# Fitting a helical minibinder to a bS18 acetyltransferase

The target is the [ribosomal protein bS18]-alanine N-acetyltransferase of a Bacillota bacterium: MMEFEIRPLKKKDIEKVANLEAACFVKPWPLNQIAYEFKGNPCAKVFVAVDKEESILGYLDFMITFDSATIDRICVMEKYRNRGIASKLLDKMVEVCKSQKDKVEFITLEVRLSNQKAISLYEKNGWQRVVIKPKYYDDGEDAIYMIRSLI

The starting design is a 76-residue minibinder: MKEEKREEIKREIKELIKEYNETVKRRKDYFKKISKENLSKEEKEEFFFQFFEALKMERELLIEIQALAYELEEEQ

Predicted starting complex, target first:
Amino acid sequence: MMEFEIRPLKKKDIEKVANLEAACFVKPWPLNQIAYEFKGNPCAKVFVAVDKEESILGYLDFMITFDSATIDRICVMEKYRNRGIASKLLDKMVEVCKSQKDKVEFITLEVRLSNQKAISLYEKNGWQRVVIKPKYYDDGEDAIYMIRSLI
Amino acid sequence: MKEEKREEIKREIKELIKEYNETVKRRKDYFKKISKENLSKEEKEEFFFQFFEALKMERELLIEIQALAYELEEEQ
Repeated sequence: MMEFEIRPLKKKDIEKVANLEAACFVKPWPLNQIAYEFKGNPCAKVFVAVDKEESILGYLDFMITFDSATIDRICVMEKYRNRGIASKLLDKMVEVCKSQKDKVEFITLEVRLSNQKAISLYEKNGWQRVVIKPKYYDDGEDAIYMIRSLI
Repeated sequence: MKEEKREEIKREIKELIKEYNETVKRRKDYFKKISKENLSKEEKEEFFFQFFEALKMERELLIEIQALAYELEEEQ
């Protein structure tokens, strides 16, 4: 049984999250983008999943702008996938959105059409596919726009 | 920072706030249409597409406004 907690990003986590990015993505966010999300983007909320040794197992970056939120980035280290970490990160985001002074009414995201595992995760967690944006990504792949109502 | 530059930044922020408010109104109008009108599947998809495009625009505008506001704070 794997124990982990979900907590806000701390300054000490920035380099570890940049390493997680490199492990998760072909085009990882660079360290200065992670640092920007930590302190330079006032709308950003960043949460990490950590074990008792403070190893970063996954993270979620989302943005709240008054009545809406959007998922900007989510990843879980490959060897820790399928253990509920991503779902718990999404649960934390919904909790944070519901605790805001201004009512957050929905959460949106864009996801690659080919990313069936992520699409299934989002659908299981209450997101719905609503429209396709052709050639959204730099390599020409389409995106699916998804939305989850919080009201 | 020279006073001319400060006033230019303030003017730019005002214009961006105006554009932001118009974009938010447009996004909300599309959502209202989705909710209240008898729409074909194609019309609903188009209104959702426009809703998402406006939503992305309003977020980009807000980020730009905050970056300029931060620049004014740094120069004080």

The binder meets the target mainly through its second helix, which lies across strands bearing target M63, T70, F106, T108, V130, K133, Y145 and I147 and reaches the loops at P42–C43 and T65–D67. Its first helix adds Y20, against target F66, and R27, in a salt bridge with target D67. All structures and binding effects here are model predictions, and experiments might show otherwise.

## 1. F48→W

Binder F48 rests against target V130. It is F48→W whose predicted consequences come first: binding improves. Tryptophan keeps V130 and also reaches V131 and I147, although binder K56 loses a hydrogen bond to target Y136. The larger ring probably covers more of this nonpolar strand surface. W48 is carried forward.

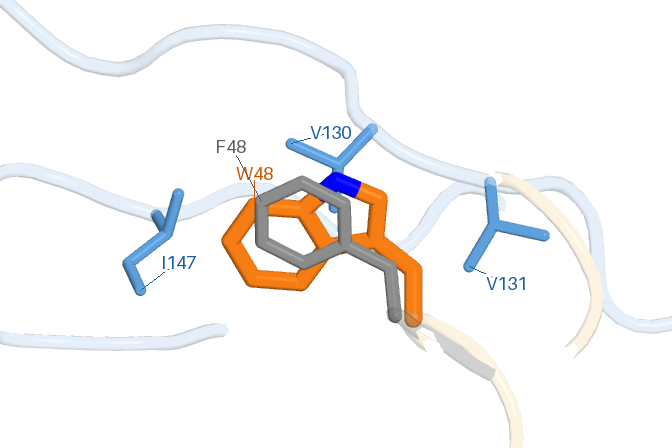
F48→W beside target V130, V131 and I147, with the old side chain gray, the new one orange and target residues blue. Dashes in these pictures mark polar contacts in a single prediction; the description keeps to bonds found in a majority of the models.

## 2. F51→M/F52→N/K56→Q

Binder F51 lies against target F106 and I147, and F52 against T108, V130 and Y145, while K56 only grazes E110, Y136 and Y145. For this mutant, predicted affinity declines sharply. M51 keeps only F106. N52 hydrogen-bonds to K133 and Y145 but leaves T108 and V130, and Q56 bonds to K133. The new polar contacts seem poor compensation for losing two aromatic rings, though no single change can be blamed. The mutant is dropped.

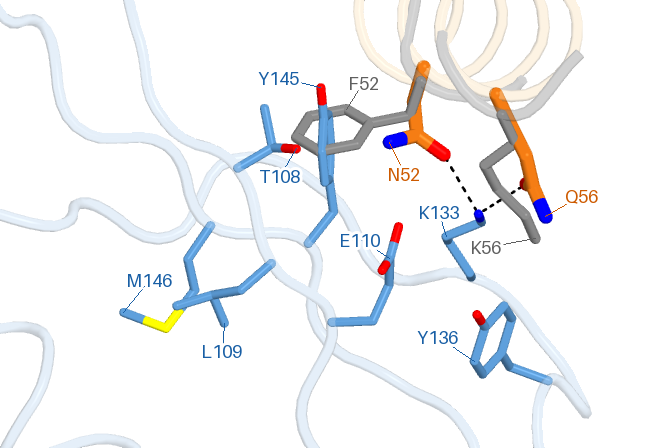
F52→N and K56→Q near target T108, E110, K133 and Y145.

## 3. R59→Q

In the best design so far, binder R59 touches target M63 and forms a salt bridge with D72. R59→Q leaves predicted binding essentially unchanged. Glutamine keeps M63 and hydrogen-bonds to T70, which suggests that a neutral polar group can stand in for the charge. With no clear gain, R59 stays.

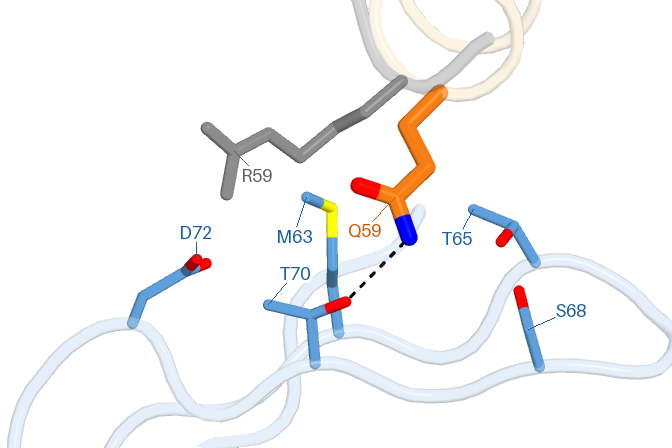
R59→Q among target M63, T70 and D72.

## 4. Y20→D/F52→L/E53→K

Binder Y20 touches target F66, F52 covers T108, V130 and Y145, and E53 pairs with K133 and hydrogen-bonds to Y145. Versus the best design so far, this mutant is predicted to bind far worse. It cannot be placed reliably on the target, so its contacts are unknown. A lysine facing K133, an acid beside F66 and the loss of the ring at 52 could each contribute. None is kept.

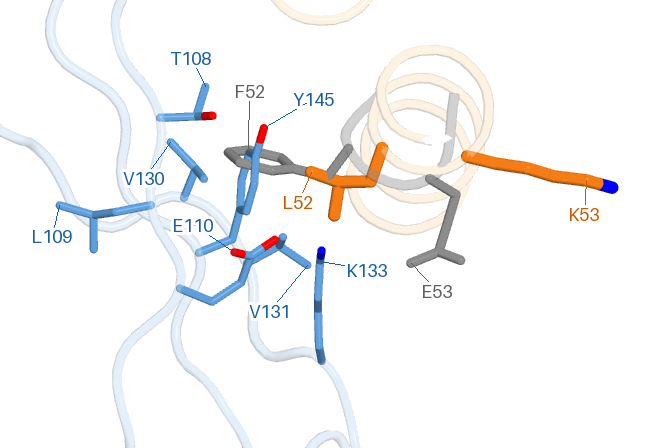
F52→L and E53→K near target T108, V130, K133 and Y145.

## 5. E53→D

Binder E53 makes a salt bridge with target K133 and a hydrogen bond to Y145. With E53→D, the computed consequence is that binding holds. The shorter aspartate finds no lasting partner, so these polar links apparently add little, perhaps because water competes for them. E53 is retained.

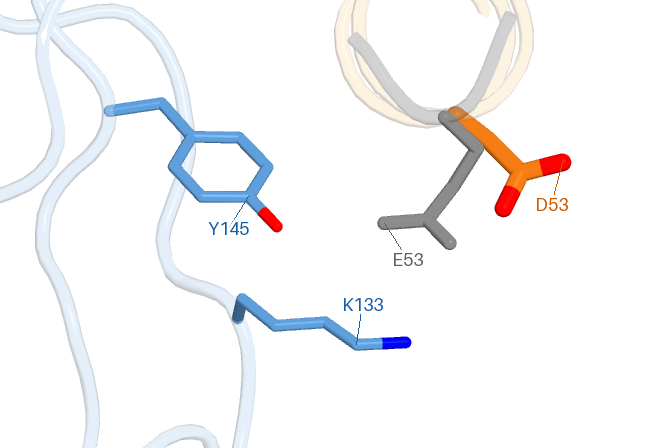
E53→D beside target K133 and Y145.

## 6. I63→V

Binder I63 leans on target M63. For the I63→V mutant, modelled affinity holds steady. Valine, one carbon smaller, merely brushes Y36, N41 and M63, suggesting that a close fit here contributes little. The design keeps I63.

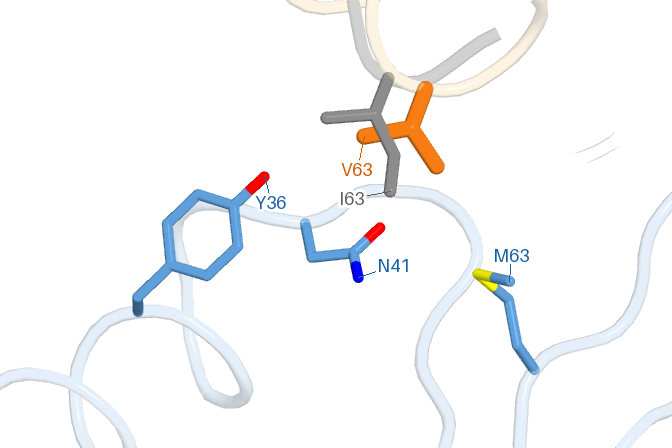
I63→V near target Y36, N41 and M63.

## 7. Y20→L

Binder Y20 sits against target F66. Y20→L leaves predicted binding about where it was. Leucine keeps that contact, and binder V24 and E58 now touch F66 too. An aliphatic side chain seems to serve as well as a ring, but the change is not adopted.

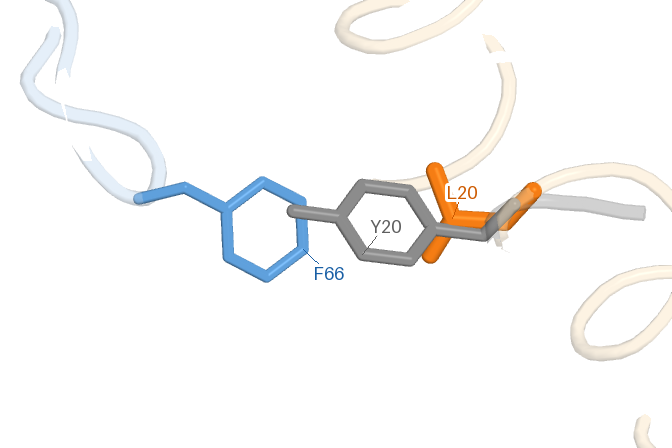
Y20→L beside target F66.

## 8. L62→Y

Binder L62 contacts target T65 and F66. Versus the best design so far, L62→Y is predicted to bind better. Tyrosine keeps both and adds C43, which binder I63 now also reaches. Some contacts lapse, including binder Y20 with target F66 and binder E53 with target Y145. The broad ring plausibly fills the space between the two loops well enough to outweigh these losses. Y62 joins W48.

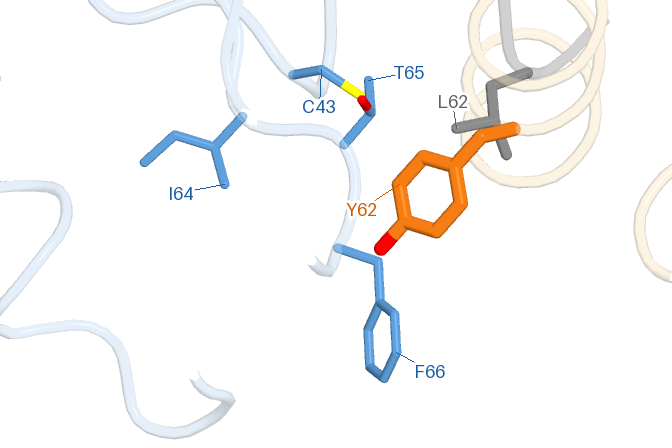
L62→Y among target C43, T65 and F66.

## 9. F49→L/A67→K/Y70→R

Binder F49 lies against target K133, A67 just skims P42, and Y70 has no stable partner. The predicted consequence of F49→L/A67→K/Y70→R is that binding improves.

L49 touches both V131 and K133. K67 hydrogen-bonds to Y36 and lies along Y36 and P42, while R70 touches P42 and bonds to the backbone of K39. Binder Q66 also gains target C43. Long side chains with polar tips may suit this end of the site by offering both nonpolar surface and hydrogen bonds, but the credit cannot be divided among the changes. All three are carried forward.

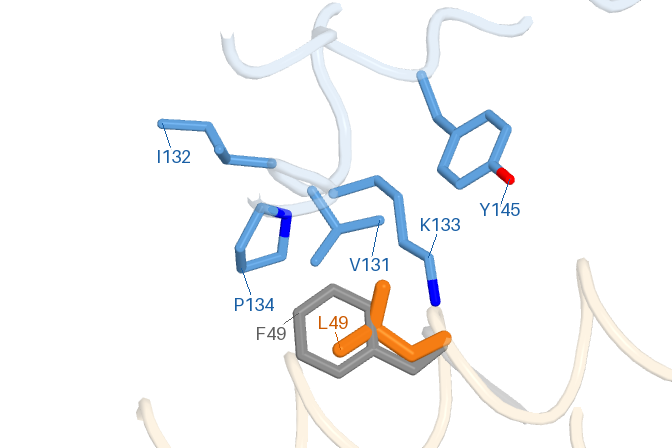
F49→L beside target V131 and K133.

## 10. K56→H/E58→Q/R59→Q

Binder K56 now has no steady contact, and E58 sits near the like charge of target D67. R59 lies against T65 and T70 and hydrogen-bonds to S68, T108 and the backbone of A69. For this mutant, computed affinity holds steady.

H56 bonds to E110 and touches Y145, Q58 bonds to D67, and Q59 bonds to T70 while touching M63 and T65. Against that, arginine's network and the salt bridge from binder E53 to target K133 disappear. Gains and losses may cancel, and the mutant is set aside.

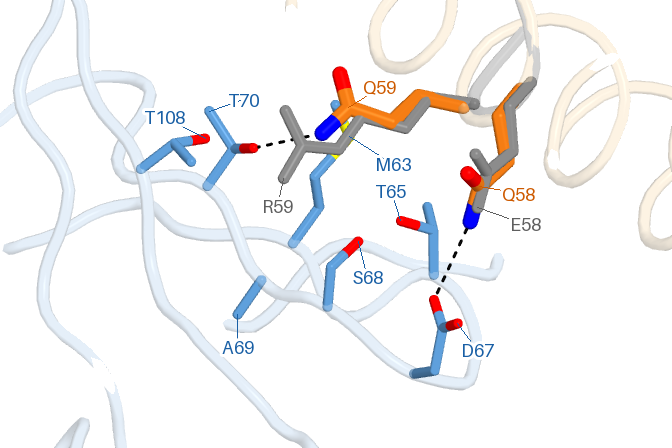
R59→Q and E58→Q near target M63, T65, D67 and T70.

## 11. K56→H

Binder K56 has no persistent partner on the target. K56→H alone leaves predicted binding much the same. Histidine again bonds to target E110 and touches Y145, and these contacts do not explain the lack of improvement. K56 remains.

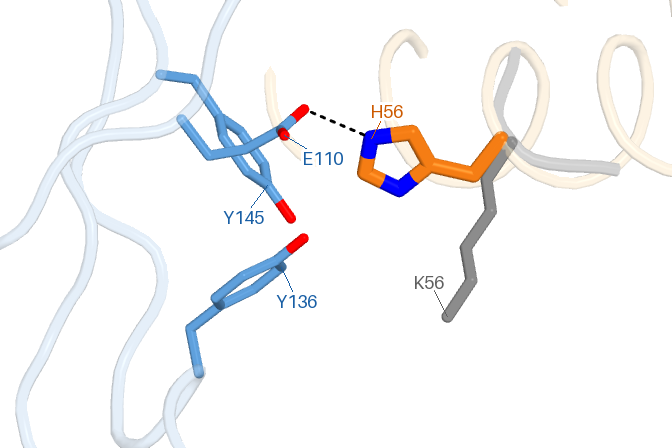
K56→H near target E110, Y136 and Y145.

## 12. R59→Q/I63→V/E73→A

Binder R59 bonds to target S68, A69 and T108, I63 touches C43 and M63, and E73 makes no lasting contact. Versus the best design so far, this mutant is expected to bind about equally well. Q59 rests on T65 and T70 without hydrogen bonds, V63 keeps only C43, and A73 stays unengaged. Binder L55 gains target T108, while binder K67 no longer lies along target Y36. The lost contacts appear dispensable, but the changes are not kept.

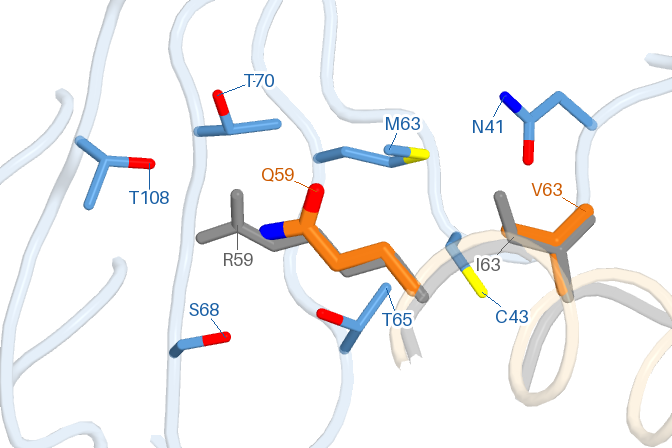
R59→Q and I63→V near target C43, M63, T65 and T70.

## 13. I63→V

Binder I63, now neighboring Y62, touches target C43 and M63. With I63→V on its own, predicted binding holds. Valine reaches both residues, though binder K67 again loses its nonpolar contact with target Y36. As before, isoleucine's extra carbon seems to matter little. I63 stays.

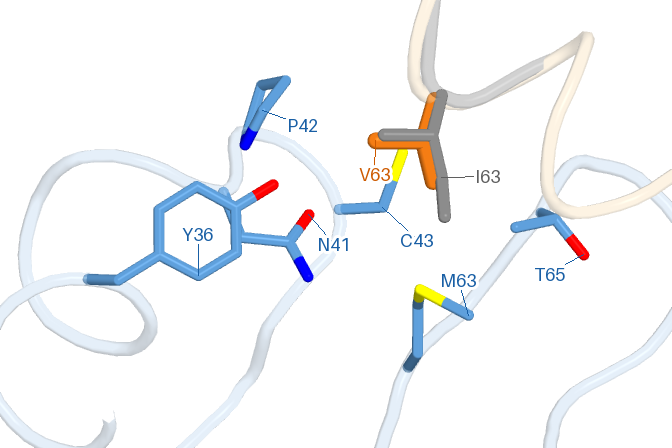
I63→V near target Y36, C43 and M63.

## 14. F52→H

Binder F52 covers target T108, V130 and Y145. For the F52→H mutant, modelled affinity holds steady. Histidine gives up T108 and V130 but keeps Y145, touches K133 and hydrogen-bonds to E110, while binder F51 gains target Y145. A flat ring may be what this position needs, although asparagine and leucine were tried only alongside other changes. F52 is retained.

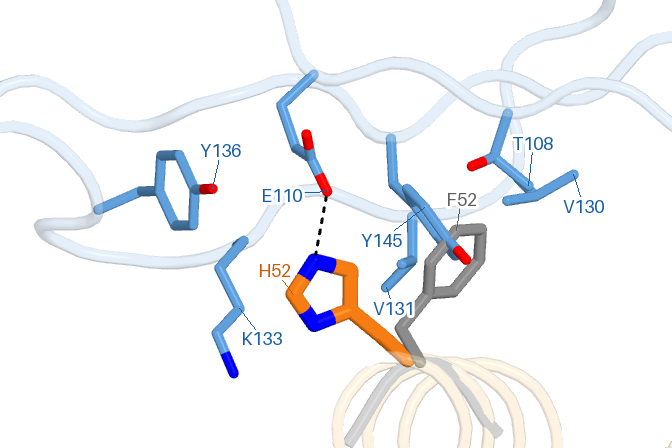
F52→H among target T108, E110, V130, K133 and Y145.

## 15. E53→D

Binder E53 now contacts the target only through its salt bridge with K133. E53→D leaves predicted binding essentially unchanged. This time aspartate keeps the bridge. Since it fares alike with the bridge here and without it in mutant 5, the pairing is probably minor. The design keeps E53.

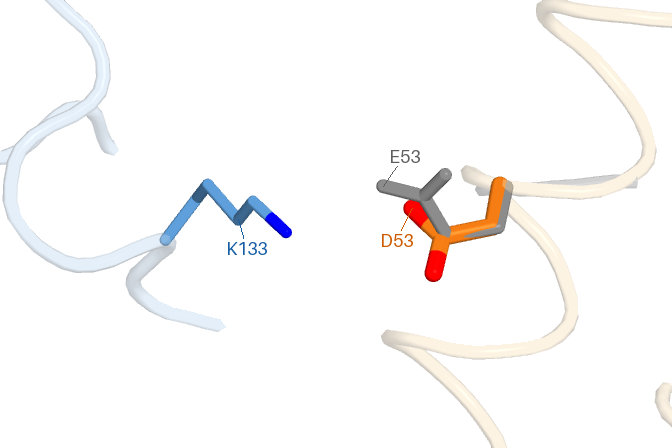
E53→D beside target K133.

## 16. R59→Q

Binder R59 lies against target T65 and T70, with hydrogen bonds to S68, A69 and T108. Versus the best design so far, R59→Q alone is predicted to bind about equally well. Glutamine touches M63 and T65 and bonds to T70. Nearby, binder L55 gains target T108, and binder K56 gains Y145 and a salt bridge with E110. These adjustments may offset the loss of arginine's bonds. R59 remains.

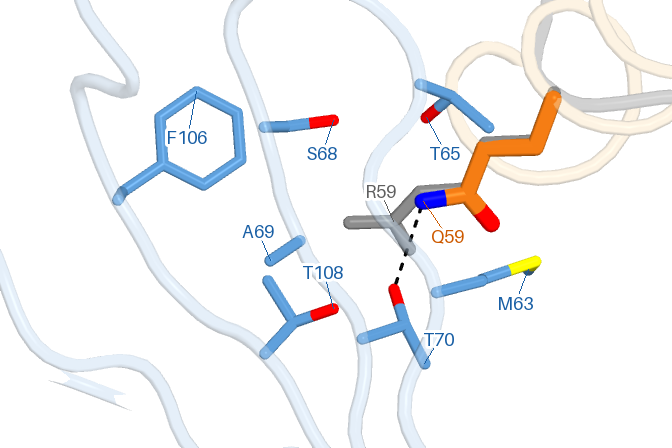
R59→Q among target M63, T65, S68, A69, T70 and T108.

## The resulting design

The best design overall is mutant 9, which carries F48→W/F49→L/L62→Y/A67→K/Y70→R: MKEEKREEIKREIKELIKEYNETVKRRKDYFKKISKENLSKEEKEEFWLQFFEALKMERELYIEIQKLARELEEEQ

It is predicted to bind far better than the starting design, and its interface is modelled with confidence.

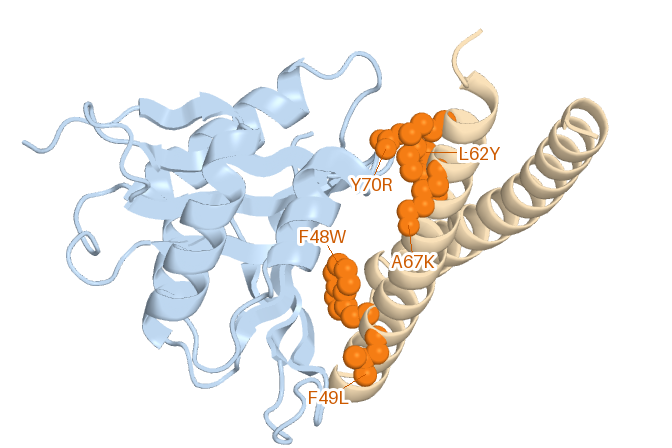
The whole final complex, with the target pale blue, the binder pale orange and the side chains that differ from the start as orange spheres.

## What this target wants from a binder

The predictions favor large aromatic side chains at two places on the second helix: tryptophan at 48, over target V130, V131 and I147, and tyrosine at 62, against target C43, T65 and F66. Each improves predicted binding by itself. Between them, binder F51 and L55 cover target F106, and a ring at 52, phenylalanine or histidine, meets target Y145. Binder L49, K67 and R70 are favored as a set, with the leucine by target V131 and K133 and the long basic residues reaching target Y36, K39 and P42.

Other binder positions are more forgiving in the models. Position 20 accepts tyrosine or leucine, 53 either acid, 56 lysine or histidine, 59 arginine or glutamine, and 63 isoleucine or valine. Adding or removing polar contacts at 53, 56 and 59 does little on its own.

The predictions disfavor the two combinations that remove the ring at 52, one also stripping the ring from 51, the other placing an acid by target F66 and a lysine by target K133. Overall, they favor preserving the aromatic center of the interface and extending coverage on either side of it.